# Mutating a minibinder against a coral Required for excision 1-B domain-containing protein

Target sequence: MSHKELIKQFFTLQEERVKTYRTFDSGFKEYLESAPDYDFPSYRQLVHDITQKFNKISSDVITIETNFREAGHTSIAELIRRIQLKEKEKLELTAQFQIAQQNSASDPSNESKADETTAVKLSLQKLVDLIVELLEELKYEAEDILLEDT

Starting binder sequence: MSKQEEKLKIAEKIFEEAYDLIDKIIEKAKENGESSKEIRKKIRKAVKIILLLMFWLQYFLLR

Co-folded model of the target and the binder:
Amino acid sequence: MSHKELIKQFFTLQEERVKTYRTFDSGFKEYLESAPDYDFPSYRQLVHDITQKFNKISSDVITIETNFREAGHTSIAELIRRIQLKEKEKLELTAQFQIAQQNSASDPSNESKADETTAVKLSLQKLVDLIVELLEELKYEAEDILLEDT
Amino acid sequence: MSKQEEKLKIAEKIFEEAYDLIDKIIEKAKENGESSKEIRKKIRKAVKIILLLMFWLQYFLLR
Repeated sequence: MSHKELIKQFFTLQEERVKTYRTFDSGFKEYLESAPDYDFPSYRQLVHDITQKFNKISSDVITIETNFREAGHTSIAELIRRIQLKEKEKLELTAQFQIAQQNSASDPSNESKADETTAVKLSLQKLVDLIVELLEELKYEAEDILLEDT
Repeated sequence: MSKQEEKLKIAEKIFEEAYDLIDKIIEKAKENGESSKEIRKKIRKAVKIILLLMFWLQYFLLR
């Protein structure tokens, strides 16, 4: 696979991450709305499917990173690595956000639990902005590769 | 098999087995006639566990 094709594959994988997060968020909202008779079988199947997708995406991105590093495209490989580390942090914060939402839903008048949910959401927003910045840097670094004829 | 392919297969085995076990624990609680309140408590804990496992597998894949 050419370097141009690998860059395109990377951005396709990032689009798949965005779609996966949308599915995850929608399914969690459905789970919370099923209270008090929580539909755990559906939610567990969702998380199973989501985990499988995230694991495959991360593994494929790591393979792309390795290819660029072995080819001597160190700046591109480093940007991909930085994006992967931030995406790991985003998944952690997303899990924390869903846990906080569950805690708040079980105790709705508790201001401390509502404040925790708000704090995690703000951290997620800042992290998403940072990931967008890194993706723009990667496009800039890969500009010549993307303009090559194949 | 590449190092990443091996890690991915290990990760899949871990989460498949863990999720299977969680399902059995909740189903057994229902079969044993535990109250709706106790089953909801187990479910909330199960949600926390599967979410933490999901992000923990990212650490494994990136190492």

The target was the Required for excision 1-B domain-containing protein from Scleractinia, or possibly one domain of it, and the binder had 63 residues. The site was largely helical. Target residues Y31, F40 and Y43 formed an aromatic patch at one end, F24, V47, T51 and L91 lined the middle, and N55, S58, R81 and K88 made the other end more polar. Binder helix 2 ran along this surface, while helix 1 lay beside target R44, H48 and Q52.

All structures and binding effects described here were computed rather than measured. Each mutant was made from, and compared with, the best design so far, called the parent sequence.

## Mutant 1: M to Y at position 54

Binder M54, in helix 2, lay against target F24, T51 and L91 in the middle of the site. When Y was assessed here, the binder was predicted to underperform the parent sequence by a wide margin.

Y54 touched target V47 and T51 but no longer F24 or L91, and helix 1 lost some contacts. A rigid ring probably fitted poorly where flexible methionine had lain. The mutation was discarded.

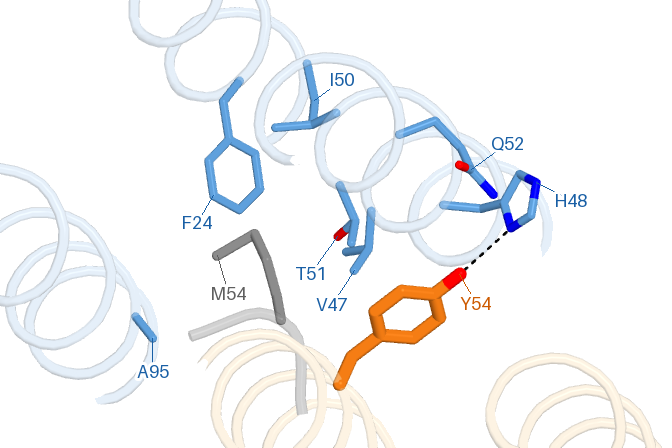
M to Y at position 54, with the old side chain gray, the new one orange and target residues, including F24, V47 and T51, blue. Here and below, any dashes link polar atoms that lie close in one sampled model; a bond that most other predictions lack is treated as absent in the text.

## Mutant 2: F to Y at position 55

The neighboring binder residue, F55, rested against target E92. With Y in its place, the modelled complex seemed just as tightly bound.

Y55 also reached target L91 and A95, but its hydroxyl made no hydrogen bond to the target, which may explain why the two rings behaved alike. The parent sequence was retained.

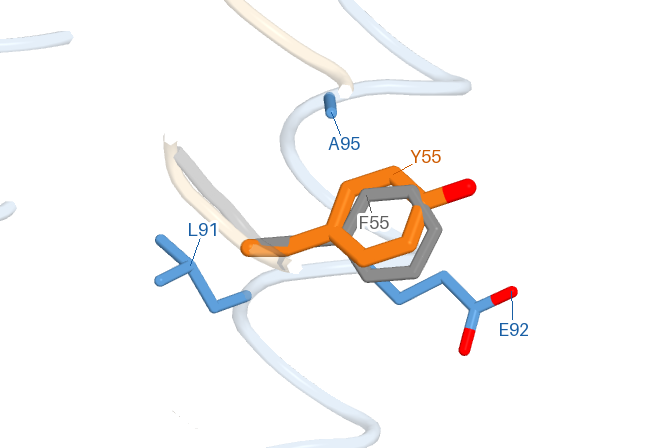
F to Y at position 55, beside target L91, E92 and A95.

## Mutant 3: Positions 47, 54 and 61

Helix 2 received V to L at position 47, M to F at position 54 and L to A at position 61. Binder V47 had touched the target's aromatic patch and Q102, M54 the middle of the site, and L61 target N55. The predicted effect on binding was strongly detrimental.

The mutant could not be placed reliably on the target and was dropped. A ring at position 54 was again a suspect, although the other mutations could have contributed.

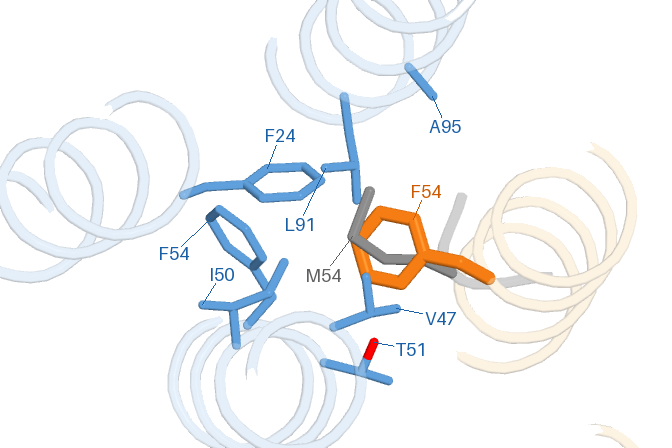
M to F at position 54, among target residues including F24, T51 and L91.

## Mutant 4: Positions 47, 52 and 54

This mutant combined V to G at position 47, L to M at position 52 and M to F at position 54. Binder V47 had met the aromatic patch, L52 target I99, and M54 target F24, T51 and L91. With these mutations, the modelled association seemed to deteriorate sharply.

No dependable binding arrangement emerged, and the parent sequence stood. Besides possible crowding at position 54, glycine removed a side chain and may have destabilized the helix.

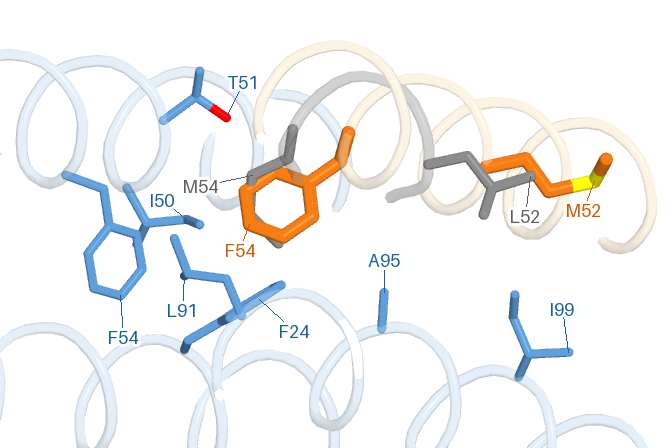
M to F at position 54 and L to M at position 52, near target F24, L91 and I99.

## Mutant 5: L to I at position 62

At the end of helix 2, binder L62 touched target I62 and K88, and its backbone hydrogen-bonded to target R81. When I was introduced, the complex was predicted to be tighter.

The new side chain lay against target S58 and K88. Binder Y59 gained a hydrogen bond to target E92, and the backbone of binder R63 took over the bond to R81. Isoleucine branches closer to the backbone and may have reseated the helix end. This mutant became the parent sequence.

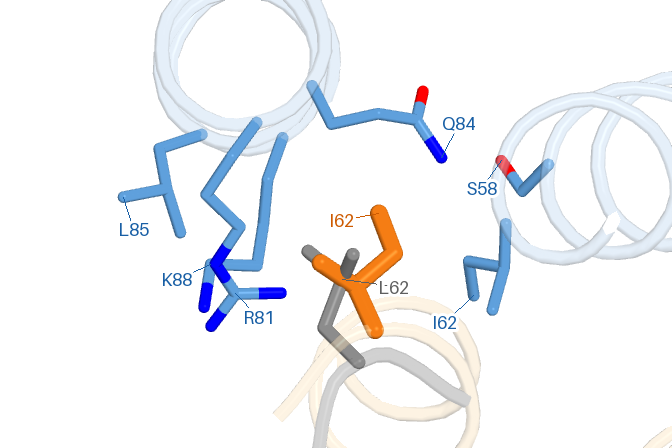
L to I at position 62, with target residues including S58, R81 and K88.

## Mutant 6: F to Q at position 15

Binder F15, in helix 1, leaned on target H48 and T51. Assessed with Q here, the binder was predicted to outperform the parent sequence.

Q15 kept the same neighbors, and binder L8 picked up a contact with target S59. The contacts explained little, though an amide plausibly suited these polar neighbors better than a hydrophobic ring. The mutation was carried forward.

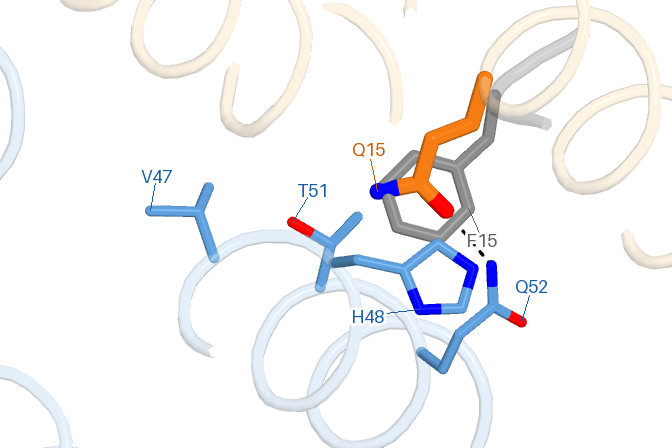
F to Q at position 15, facing target V47, H48, T51 and Q52.

## Mutant 7: M to S at position 54

Binder M54 still contacted target F24, T51 and L91. With S substituted, the computed complex seemed about as tightly bound as before.

S54 gave up target F24 and L91 but hydrogen-bonded to T51, perhaps offsetting the lost packing. The position apparently accepted a small side chain more readily than a ring. Methionine was kept.

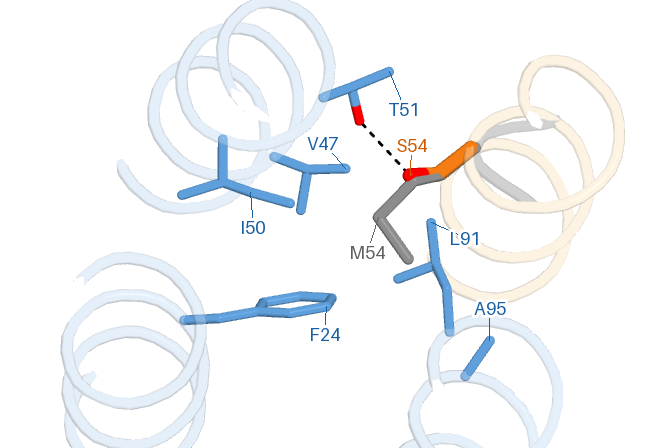
M to S at position 54, near target F24, T51 and L91.

## Mutant 8: Positions 47, 54 and 62

The mutations were V to N at position 47, M to D at position 54 and I to R at position 62. The old side chains had touched, respectively, the aromatic patch, the middle of the site, and target S58, Q84 and K88. The computed effect on binding was severely detrimental.

The binder's placement was too uncertain to assign contacts, and the mutant was rejected. Losing these hydrophobic side chains together, and possibly burying a charge at position 54, offered a likely explanation.

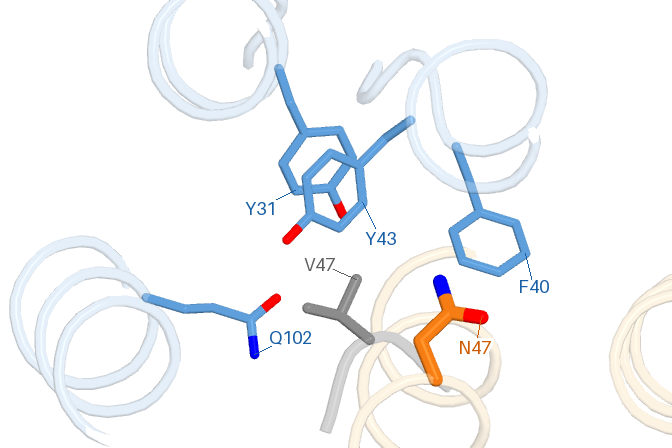
V to N at position 47, superimposed on the earlier design's pose, with target Y31, F40, Y43 and Q102.

## Mutant 9: I to V at position 22

Binder I22, in helix 1, touched target F40. With the shorter V, the predicted association seemed to hold.

V22 still reached that ring, suggesting that the extra methyl group of isoleucine contributed little. The parent sequence was unchanged.

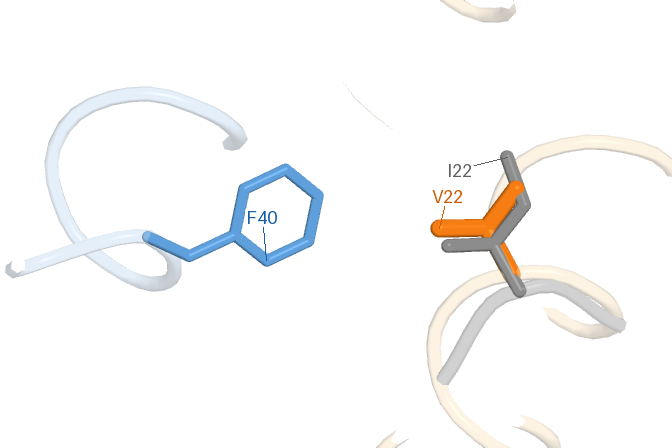
I to V at position 22, next to target F40.

## Mutant 10: V to W at position 47

Binder V47 sat among target Y31, F40, Y43 and Q102. When W was introduced, the predicted strength of the complex was essentially no different.

W47 additionally reached target F28 and I99, but binder I22 and I26 lost target F40, and binder D23 lost its packing against target R44. Gains on helix 2 may have been cancelled by losses on helix 1. Valine stayed.

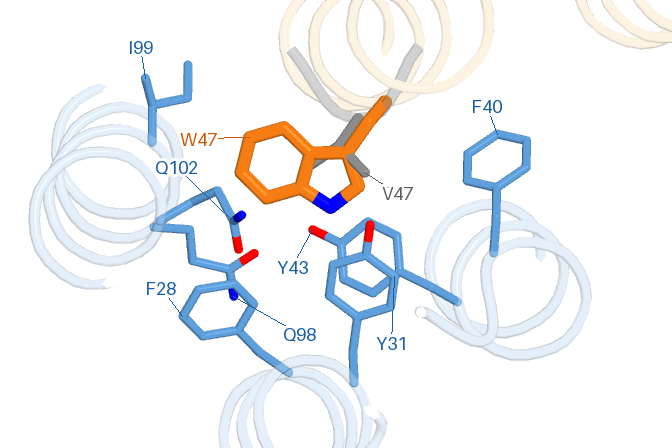
V to W at position 47, among target residues including F28, Y31, F40 and Y43.

## Mutant 11: L to F at position 8

Early in helix 1, binder L8 lay across target N55, K56 and S59. On assessment of F at this position, the binder was predicted to underperform the parent sequence.

F8 touched only target N55, and hydrogen bonds from binder Q58 and Y59 to target N55 and E92, respectively, disappeared. The bulkier ring may have disturbed the seating of helix 2. Leucine was retained.

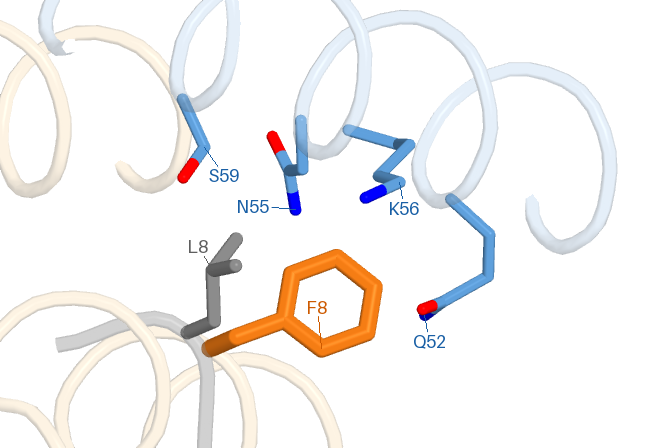
L to F at position 8, beside target Q52, N55, K56 and S59.

## Mutant 12: Positions 46, 55 and 58

Helix 2 received A to V at position 46, F to A at position 55 and Q to N at position 58. Binder A46 had touched target F40, and F55 target L91 and E92. Binder Q58 had met target L91 and hydrogen-bonded to N55 and S58. With these mutations, the modelled complex seemed more tightly bound.

N58 kept glutamine's partners and added a hydrogen bond to the backbone of target F54. V46 still met target F40, A55 touched only target E92, and binder Q15 gained a bond to the backbone of target H48. Shorter side chains at positions 55 and 58 may have allowed a closer fit, but no mutation was tested alone. All three entered the parent sequence.

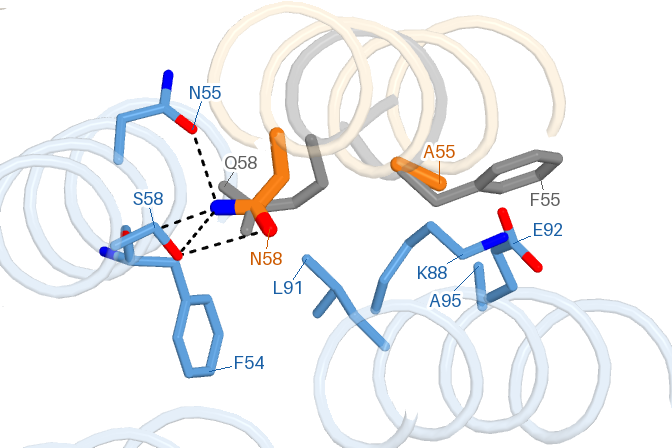
Q to N at position 58 and F to A at position 55, with target residues including F54, N55, S58 and E92.

## Mutant 13: E to D at position 16

Binder E16, in helix 1, lay against target H48 and hydrogen-bonded to it. The predicted effect of D on binding was neutral.

The shorter acid kept the bond and lost the packing, which apparently mattered little. The mutation was not adopted.

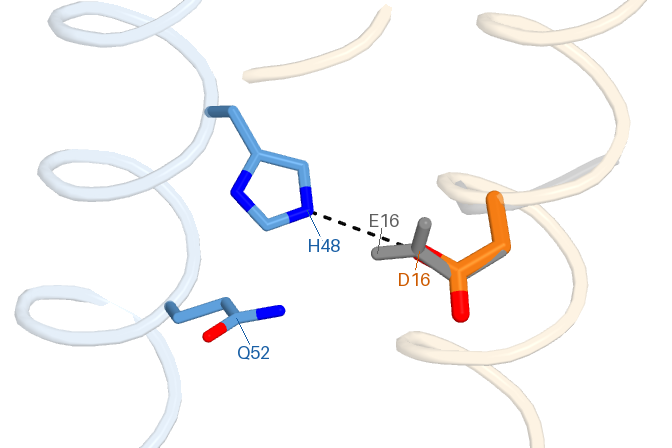
E to D at position 16, near target H48 and Q52.

## Mutant 14: Positions 19, 44 and 58

This mutant carried Y to W at position 19, R to Y at position 44 and N to Y at position 58. Binder Y19 had touched target R44 and H48, binder R44 target Q102, and binder N58 had hydrogen-bonded to target F54, N55 and S58. With these mutations, the computed association seemed to deteriorate greatly.

Y58 bonded to target R17 and Q84 instead. W19 lacked tyrosine's bond to the backbone of target H48, and Y44 only grazed target Q102. The large ring at position 58 may have shifted the binder, although its part could not be separated from the others. The parent sequence stood.

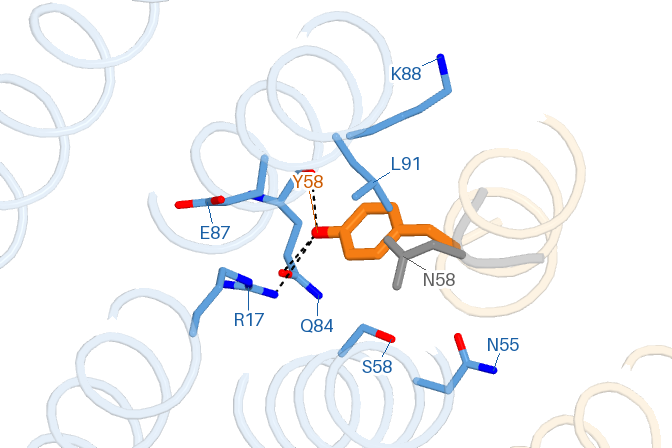
N to Y at position 58, among target residues including R17, N55, S58 and Q84.

## Mutant 15: Positions 16, 40 and 52

The mutations were E to A at position 16, R to I at position 40 and L to F at position 52. Binder E16 had bonded to target H48, R40 had brushed target P36, and L52 had touched target I99. When all three were introduced, the complex was predicted to be about as stable.

Neither A16 nor F52 made lasting contact, and I40 remained marginal. The lost interactions were probably dispensable. None of the mutations was kept.

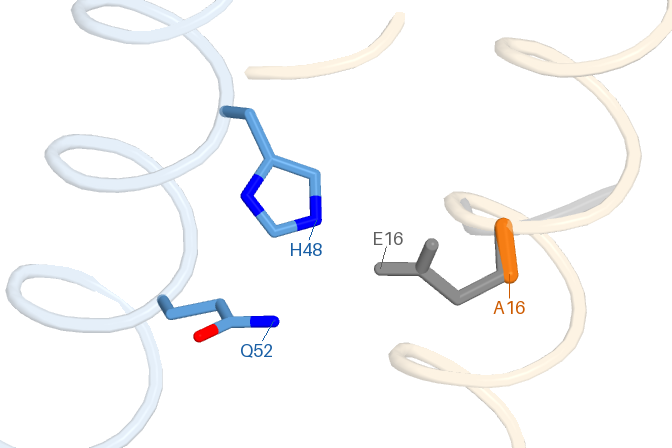
E to A at position 16, opposite target H48 and Q52.

## Mutant 16: I to L at position 50

Binder I50, in helix 2, contacted target Y43 and V47. Assessed with L, the binder was predicted to perform like the parent sequence.

L50 met target F40 and R44 instead, apparently an even exchange of packing partners. Isoleucine remained.

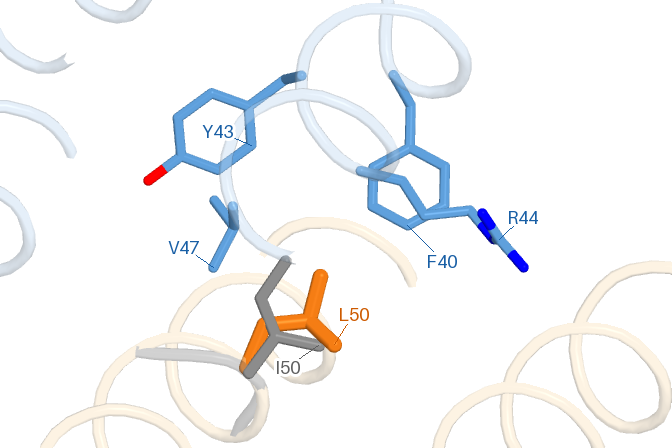
I to L at position 50, with target F40, Y43, R44 and V47.

## Mutant 17: Y to I at position 59

Late in helix 2, binder Y59 rested on target K88. With I there, the modelled complex seemed just as tightly bound.

I59 touched target K88 and E92, while binder N58 lost its hydrogen bonds to target F54 and N55. Perhaps the new packing compensated, or those bonds contributed only modestly. Tyrosine was kept.

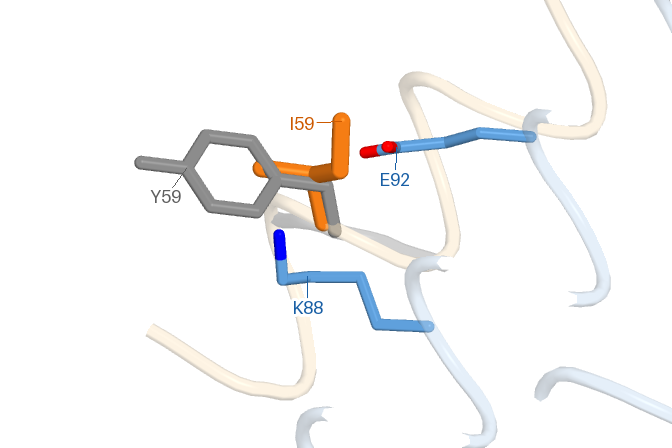
Y to I at position 59, beside target K88 and E92.

## Mutant 18: Positions 19, 44 and 57

This mutant combined Y to I at position 19, R to A at position 44 and L to M at position 57. Binder Y19 had engaged target R44 and H48, binder R44 target Q102, and L57 had skimmed target T51 and N55. The predicted effect on binding was detrimental.

I19 touched only target H48, and binder positions 15, 16 and 19 all lost their hydrogen bonds to it. A44 kept just the backbone bond to target Q102, and M57 stayed peripheral. A loosened helix 1 was a plausible cause, though no mutation was isolated. The mutant was discarded.

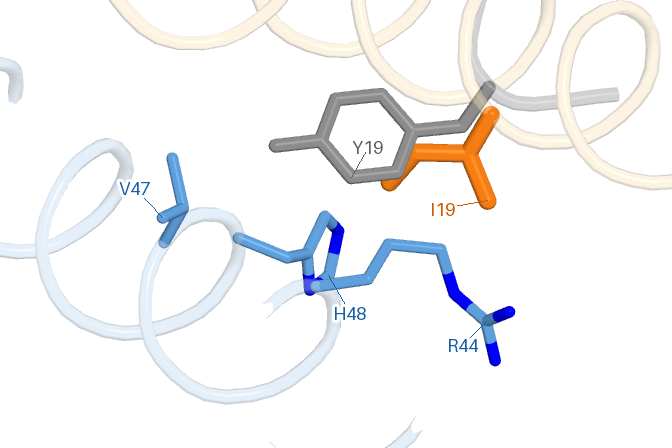
Y to I at position 19, facing target R44, V47 and H48.

## Mutant 19: Positions 16, 61 and 63

The mutations were E to D at position 16, L to I at position 61 and R to S at position 63. Binder E16 had bonded to target H48, L61 had touched target N55, and the terminal R63 had grazed target R81. With these mutations, the predicted association seemed to hold.

D16 kept its bond, I61 spread across target N55, S58 and S59, and S63 made no persistent contact. The wider contact at position 61 brought no evident net benefit, and the parent sequence was retained.

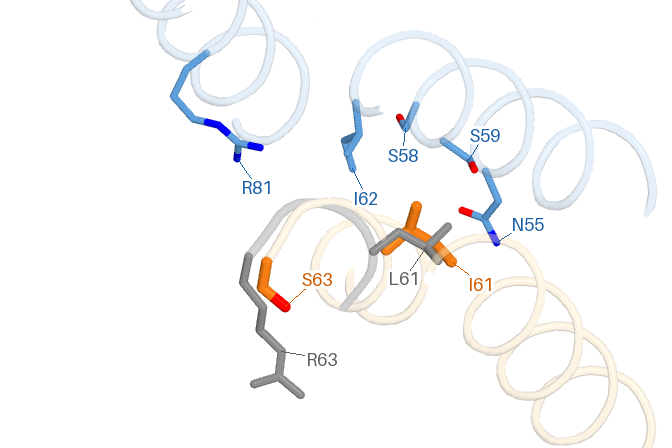
L to I at position 61 and R to S at position 63, near target N55, S58, S59 and R81.

## The best design and what the target favored

The best design was mutant 12, predicted to bind far better than the starting sequence. It carried F to Q at position 15, A to V at position 46, F to A at position 55, Q to N at position 58 and L to I at position 62.

Final binder sequence: MSKQEEKLKIAEKIQEEAYDLIDKIIEKAKENGESSKEIRKKIRKVVKIILLLMAWLNYFLIR

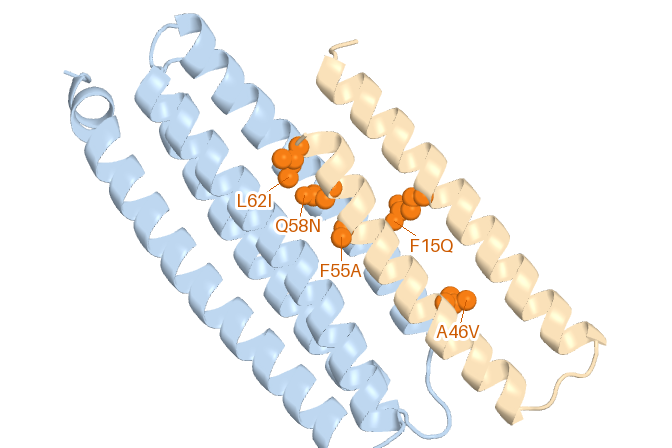
The whole final complex, with the target pale blue, the binder pale orange and side chains that differ from the start shown as orange spheres.

The predictions favored a binder with a hydrophobic face on helix 2. Binder I43, V46, V47 and I50 covered the target's aromatic patch, while L51 and M54 met the middle of the site around target F24. At the polar end, they favored isoleucine at position 62 against target S58 and K88, and a short amide at position 58, the latter tested only together with V46 and A55.

On helix 1, the favored design placed leucine at position 8, glutamine at 15 and tyrosine at 19, the last two engaging target H48, while binder D23 formed a salt bridge with target R44. Binder positions 16, 22, 40, 50, 52, 59 and 63 tolerated the replacements tried, and position 47 accepted even tryptophan without net gain.

The predictions argued most directly against aromatic rings at binder positions 8 and 54. On the weaker evidence of combined mutations, they also disfavored a large ring at position 58, replacing binder Y19 and R44 together, and making positions 47, 54 and 62 polar or charged all at once.